Biochemist: How does a minibinder grip a site where greasy side chains, charged groups and exposed strand backbone lie side by side? That is the problem posed by prefoldin subunit 2 from Blepharisma stoltei.

The target is: MTEQAQQRYYQLRQEYGGVLGKITEFESEKREHLIVLENLRKVEPTRRCWRLVGDALVEKQVSEIIPALEQQCGNMDQVMEALFKKLKETEGELRQLEQLLGVKTDIKQTEPQPTQQKSSGVLVSS

The starting binder is: QKKIKKFKKKIVRKLRRILYLIIIYLLAILPDDDDPDTEKVIEKILKIARIFLKISKKILKSQ

Backbone model:
Amino acid sequence: MTEQAQQRYYQLRQEYGGVLGKITEFESEKREHLIVLENLRKVEPTRRCWRLVGDALVEKQVSEIIPALEQQCGNMDQVMEALFKKLKETEGELRQLEQLLGVKTDIKQTEPQPTQQKSSGVLVSS
Amino acid sequence: QKKIKKFKKKIVRKLRRILYLIIIYLLAILPDDDDPDTEKVIEKILKIARIFLKISKKILKSQ
């Protein structure tokens, strides 16, 4: 029983890190698209541009590329929204298991190191 | 082995995306006035991109 809870705990910690990593990747990918979008919006809409369709570069106009990139950004937002929901669910489960197992934080985050460790007779006063 | 192949494919997909974004930006800002030197640059960029897409396609389809 306790062994299964410990295994579930470590599994969830890995999942939490993985989900957070995925969110970070999508945020970076979206930023890349936004940078290109910002610059493409300054260019004449009829300028030649290329769309990657499968493995082929198909000649298009900038006006046709911008909506495609914008849709990709929207798709990334939808995926990130789902990932944030999963991150919150995973965090909630982790907190429940931490209470059940009495797990100490490896870095002592349950009680931050207070400056209460008195350096000899020195008191911080305001 | 299986994790290494999956990781390599993830890297290749990211490289295809980034290269594509860079290429469409560069080609869009180049002068587009029948200048032969500009057309040569465009042709070289497209040629390199097509070669990369062909090679990376083989990597993504490999088992």
């Amino acid at each position: 029983m306790t062994e299964q809870a410990q295994q579930r705990y470590y599994q969830l910690r890995q999942e939490y890190g993985g989900v957070l990593g995925k969110i970070t990747e999508f945020e970076s990918e979206k930023r890349e698209h936004l940078i290109v979008l910002e610059n493409l919006r300054k260019v004449e809409p009829t300028r030649r541009c290329w769309r990657l369709v499968g493995d082929a570069l198909v000649e298009k106009q900038v006006s046709e590329i911008i909506p495609a990139l914008e849709q990709q950004c929207g798709n990334m937002d939808q995926v990130m929204e789902a990932l944030f929901k999963k991150l919150k669910e995973t965090e909630g489960e982790l907190r429940q298991l931490e209470q059940l197992l009495g797990v100490k934080t490896d870095i002592k985050q349950t009680e931050p190191q207070p400056t209460q460790q008195k350096s000899s007779g020195v008191l911080v006063s305001s | 082995q299986k994790k290494i192949k999956k990781f390599k494919k993830k890297i290749v997909r990211k490289l295809r995306r980034i290269l594509y974004l860079i290429i469409i930006y560069l080609l869009a800002i180049l002068p587009d006035d029948d200048d032969p030197d500009t057309e040569k640059v465009i042709e070289k960029i497209l040629k390199i991109a097509r070669i990369f897409l062909k090679i990376s396609k083989k990597i993504l389809k490999s088992q």

Structural biologist: Every structure and outcome here is a prediction, with no binding measurements behind it. The binder's first helix lies against the target's helices and strands, while a loop and the second helix add contacts around the strands. Each step modifies the incumbent, the best design so far, and is compared with it.

Biochemist: What does Asp32→Ser do in the binder's loop?

Structural biologist: It scores about level with the start, which stays the incumbent. Aspartate rests against target Arg47, whereas serine only grazes it, so that contact seems to contribute little.

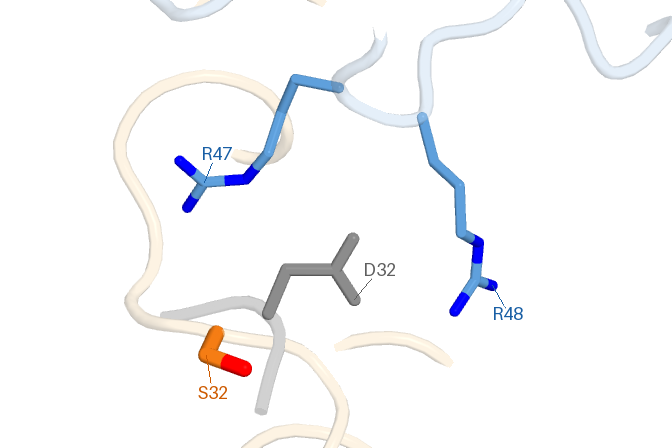
Asp32→Ser, with the old side chain gray, the new one orange, and target Arg47 and Arg48 blue. Here and below, any dashes link polar atoms that lie close in one sampled model; the text counts only contacts that most of the models share.

Biochemist: And Ile24→Ser, in the first helix?

Structural biologist: That is predicted to weaken binding greatly. Isoleucine sits against target Val36 and Cys49, and with serine the binder cannot be placed reliably. A small hydroxyl side chain probably cannot replace that hydrophobic packing.

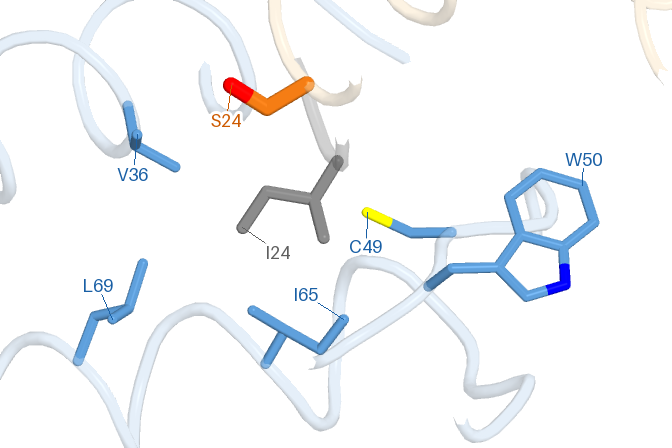
Ile24→Ser among target Val36, Cys49, Trp50, Ile65 and Leu69.

Biochemist: What about Tyr20→Asp, one turn earlier?

Structural biologist: It scores above the start and becomes the incumbent. Tyrosine lies against target Trp50, Arg51, Leu52 and Leu57, hydrogen-bonding to the backbone of Trp50 and Leu52. Aspartate keeps the Leu52 bond and packing, and forms a salt bridge with Arg51. Nearby, binder Ile24 trades target Cys49 for Leu40 and Arg51. Pairing with the arginine's charge appears to outweigh losing the ring.

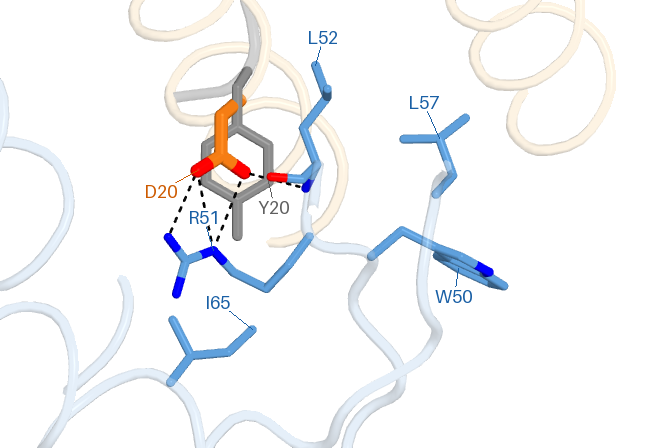
Tyr20→Asp beside target Trp50, Arg51, Leu52 and Leu57.

Biochemist: How do Arg17→His, Leu46→Gln and Leu53→Met fare together?

Structural biologist: They make a far poorer predicted binder. In the first helix, His17 replaces a salt bridge to target Glu29 with hydrogen bonds to Glu29 and His33. In the second, Gln46 leaves target Trp50 for Leu57, and Met53 leaves target Leu52, Ala56 and Leu57 for Asp55. Lost charge pairing and lost hydrophobic cover could both matter.

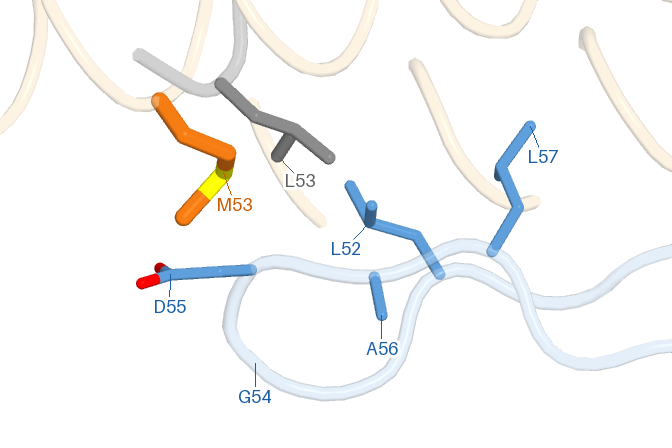
Leu53→Met near target Leu52, Asp55, Ala56 and Leu57.

Biochemist: What comes of Ile29→Gln, Pro31→Ser and Glu39→Gln, in and around the loop?

Structural biologist: The set is predicted to strengthen binding, and all three are carried forward. Proline only brushes target Arg47, while Ser31 settles against target Arg48 and hydrogen-bonds to its backbone. That may compensate for the salt bridge to Arg48 that Gln39 gives up. Gln29 hardly reaches the target. No substitution is isolated here, so none gets sole credit.

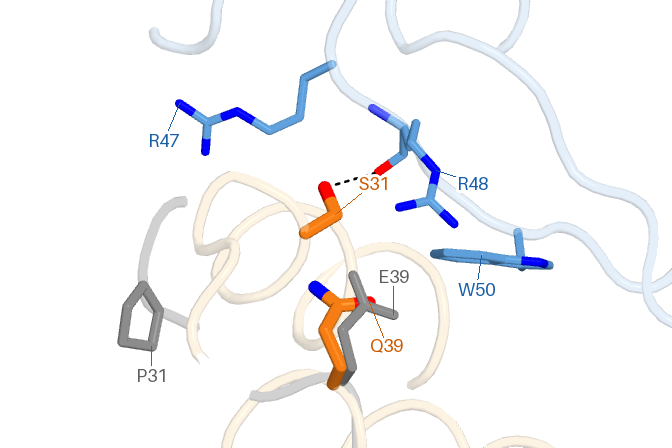
Pro31→Ser and Glu39→Gln near target Arg47, Arg48 and Trp50, with the old binder overlaid on the new pose.

Biochemist: And Asp20→Pro, Leu21→Gln and Gln29→Thr, all in the first helix?

Structural biologist: This step scores far below the incumbent, and no dependable pose emerges. Proline cannot bridge to target Arg51 and tends to disrupt helices. Glutamine puts a polar group where leucine meets target Glu32, His33 and Val36. Either could be responsible.

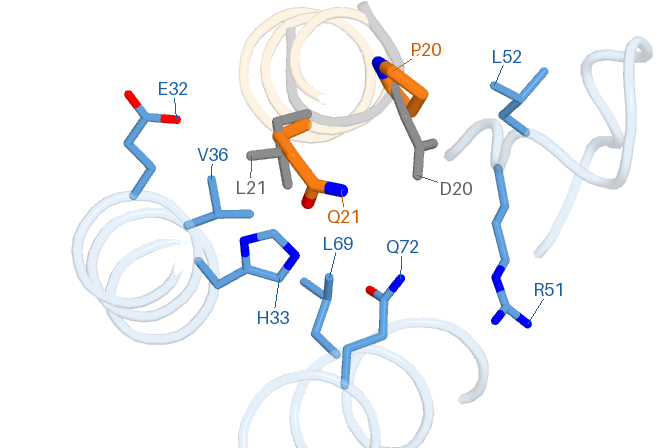
Leu21→Gln and Asp20→Pro with target Glu32, His33, Val36, Arg51 and Leu52.

Biochemist: What happens with Asp20→Asn, Leu27→Val and Arg50→Met?

Structural biologist: They are predicted to weaken binding sharply. Asn20 keeps the bond to the backbone of target Leu52 but, being neutral, loses the Arg51 salt bridge. Val27 still meets target Trp50, and position 50 still only skims target Leu57. The missing charge is a plausible cause, though binder Ile24 also loses target Val36 and Leu69.

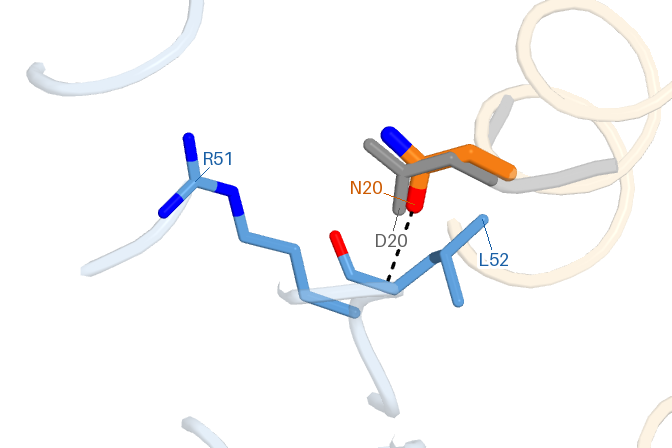
Asp20→Asn beside target Arg51 and Leu52.

Biochemist: What of Leu27→Phe, Leu46→Ile and Leu53→Lys?

Structural biologist: The result is a poorer predicted binder. Phe27 reaches target Cys49 as well as Trp50, Ile46 shifts from Trp50 to target Leu57, and Lys53 leaves target Leu52 and Ala56 for Asp55. Binder Ser31 also loses its hold on target Arg48, perhaps because the bulky ring displaces the loop.

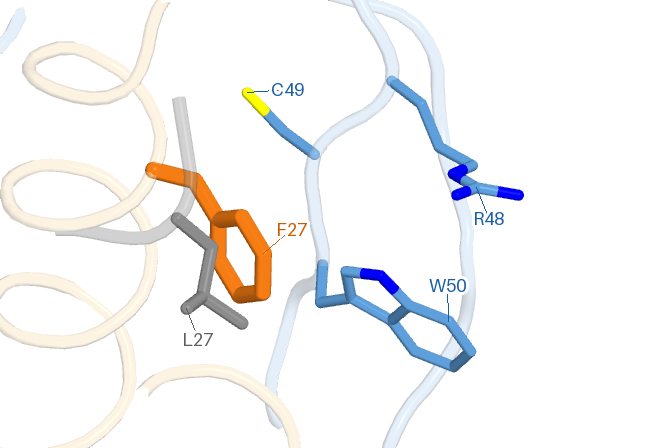
Leu27→Phe beside target Arg48, Cys49 and Trp50.

Biochemist: And Ile23→Val, Leu27→Gly and Leu53→Ile?

Structural biologist: These give a better predicted binder, which becomes the incumbent. Gly27 gives up leucine's packing against target Trp50, but Val23 keeps that partner and adds target Arg51 and Leu57. Ile53 retains target Leu52 and exchanges Ala56 for Asp55 and Leu57. A hydrogen bond also appears between the backbones of binder Ile24 and target Trp50. Smaller side chains may let the helix sit closer to the strand, although the three effects cannot be separated.

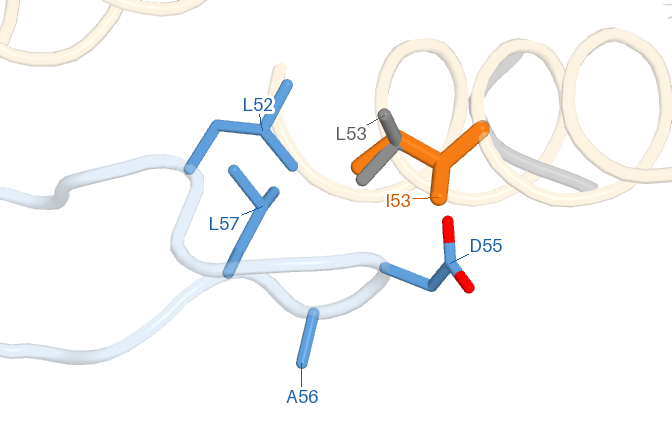
Leu53→Ile among target Leu52, Asp55, Ala56 and Leu57.

Biochemist: How about Asp20→Glu, Val23→Leu and Gln39→Glu?

Structural biologist: Predicted binding is essentially unchanged, so the incumbent stays. Glu20 preserves the links to target Arg51 and Leu52, Leu23 keeps only target Leu57, and Glu39 turns a hydrogen bond with target Arg48 into a salt bridge. The backbone bond from binder Ile24 goes, while one forms between binder Ala28 and Arg48. Gains and losses seem to cancel.

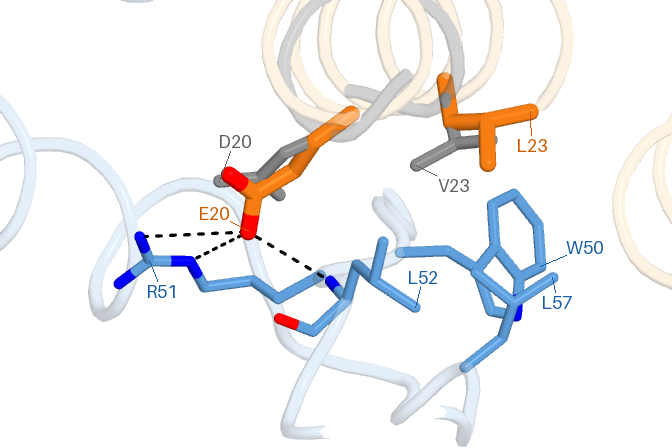
Asp20→Glu and Val23→Leu with target Trp50, Arg51, Leu52 and Leu57.

Biochemist: What do Gln29→Asn, Ser31→Glu and Leu46→Ile do?

Structural biologist: They score below the incumbent. Asn29 gains a hydrogen bond to target Asn39, and Ile46 keeps leucine's partners. Glu31, however, makes no lasting contact, whereas serine bonds to target Arg48 and rests on Trp50. That loss, along with binder Ile24's backbone bond, probably outweighs the gain.

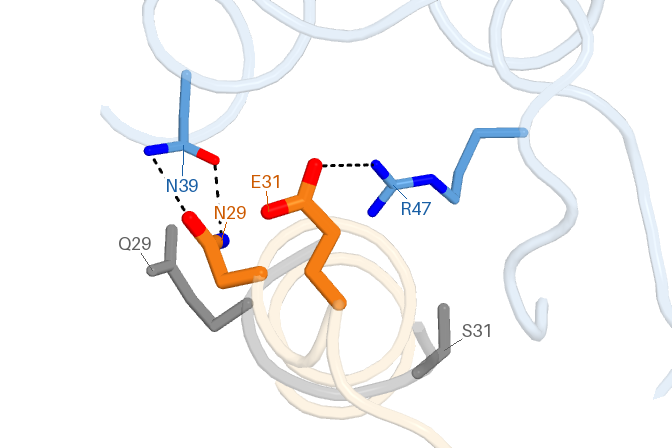
Ser31→Glu and Gln29→Asn near target Asn39 and Arg47, with the old binder overlaid on the new pose.

Biochemist: And Asp20→Glu with Val23→Thr and Ser31→Arg?

Structural biologist: That combination is a much poorer predicted binder. Glu20 again keeps its salt bridge, so suspicion falls on the others. Thr23 bonds to the backbone of target Trp50 but loses valine's packing. Arg31 forfeits serine's bonds and brings a positive charge near target Arg47, which probably repels it.

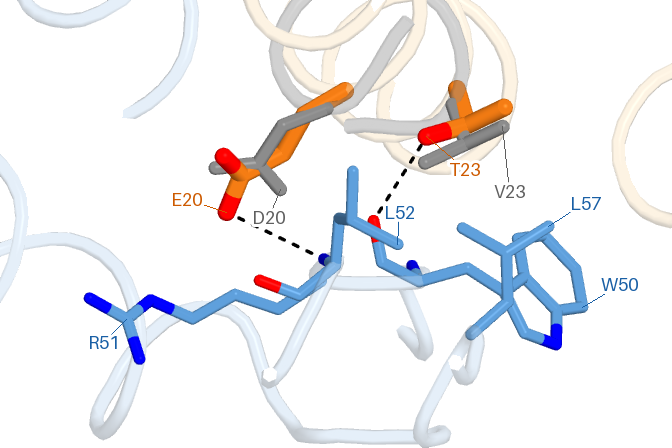
Asp20→Glu and Val23→Thr with target Trp50, Arg51, Leu52 and Leu57.

Biochemist: Where do Val23→Leu, Ser31→Ala and Gln39→Glu lead?

Structural biologist: They are predicted to weaken binding. Leu23 retains only target Trp50, and Glu39 bridges to target Arg48. Ala31 still touches both residues but loses serine's hydrogen bonds. Since Leu23 and Glu39 also occur in a step that scores level, the missing hydroxyl is the likeliest cause.

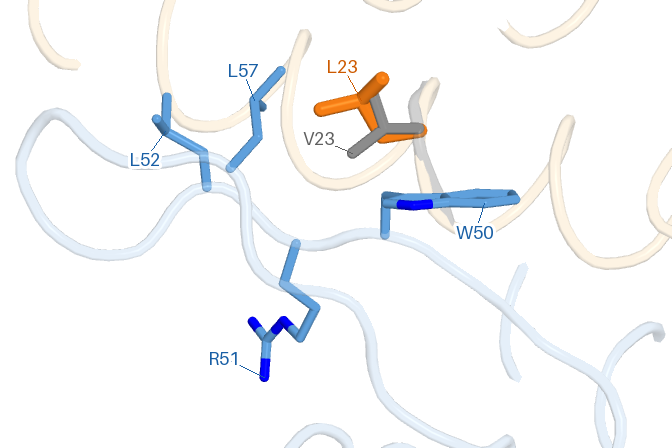
Val23→Leu beside target Trp50, Arg51, Leu52 and Leu57.

Biochemist: What about Asp20→Tyr, Gln39→Trp and Leu46→Val?

Structural biologist: The design scores far below the incumbent. Tyr20 touches target Arg51 and Leu52 without aspartate's salt bridge or hydrogen bond. Trp39 swaps a hydrogen bond to target Arg48 for packing against it and Trp50, and Val46 loses target Leu57. This fits a preference for an acid at position 20, without isolating it.

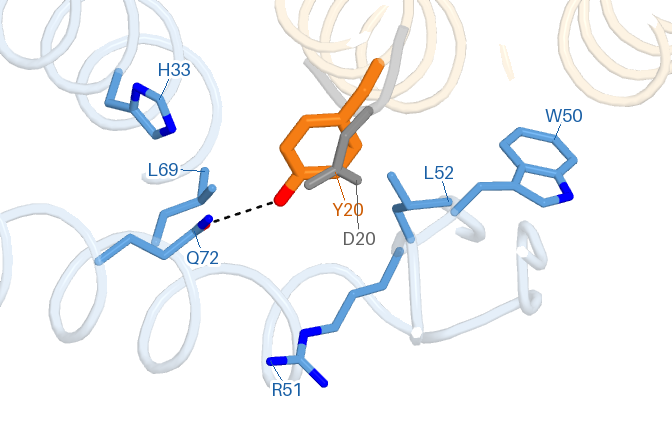
Asp20→Tyr among target His33, Trp50, Arg51 and Leu52.

Biochemist: And Leu21→Ile, Val23→Lys and Lys57→Met?

Structural biologist: Together they are predicted to weaken binding greatly, leaving the pose uncertain. Lys23 puts a positive charge where valine meets target Trp50, Arg51 and Leu57, a likely mismatch. Ile21 might also fit differently against target Val36, and Met57 removes a positive charge beside target Asp55.

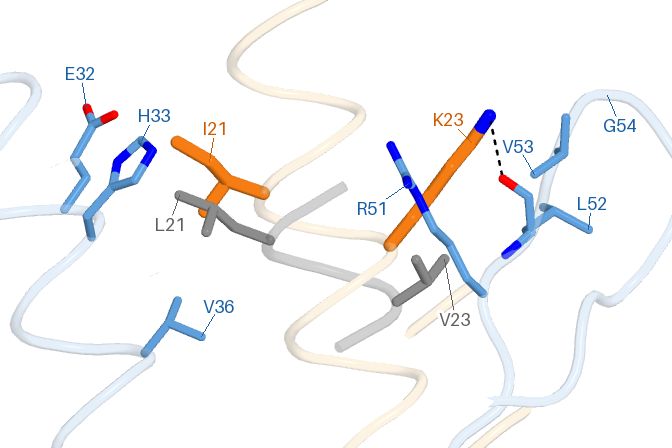
Val23→Lys and Leu21→Ile with target Glu32, His33, Val36, Arg51 and Leu52.

Biochemist: What does Val23→Leu do alone?

Structural biologist: It scores about the same as the incumbent, which is retained. Leucine keeps target Trp50 and loses Arg51 and Leu57, while binder Leu26 gains contact with Trp50. The position appears to tolerate a somewhat larger aliphatic side chain.

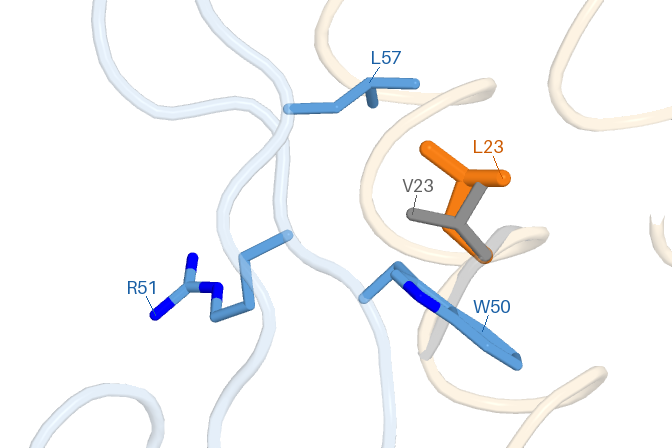
Val23→Leu beside target Trp50, Arg51 and Leu57.

Biochemist: Which design comes out best overall?

Structural biologist: The one carrying Tyr20→Asp, Ile23→Val, Leu27→Gly, Ile29→Gln, Pro31→Ser, Glu39→Gln and Leu53→Ile. It is a far better predicted binder than the start, with a confidently modelled interface.

Its sequence is: QKKIKKFKKKIVRKLRRILDLIVIYLGAQLSDDDDPDTQKVIEKILKIARIFIKISKKILKSQ

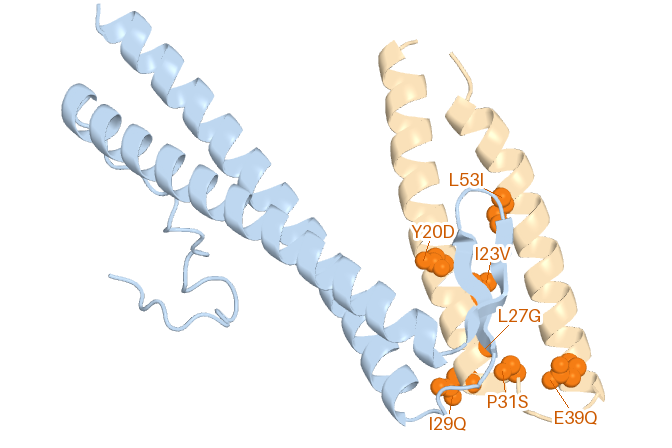
The final complex, with the target pale blue, the binder pale orange and side chains that differ from the start as orange spheres.

Biochemist: So what does this target want from a binder?

Structural biologist: The predictions favor an acid at binder position 20, pairing with target Arg51 and bonding to the Leu52 backbone. They also favor hydrophobic bulk at 24, where isoleucine meets target Val36, Leu40, Ile65 and Leu69. Single substitutions support both, and show valine and leucine to be comparable at 23.

On the less direct evidence of combined substitutions, they favor glycine at binder position 27, serine at 31 to bond with the backbone of target Arg48, and aliphatic side chains at 46 and 53 to cover target Trp50, Leu52 and Leu57. They argue against a small polar residue at 24 and, more tentatively, against a neutral residue at 20, polar or charged groups at 23, and any replacement at 31 that sacrifices serine's hydrogen bonds.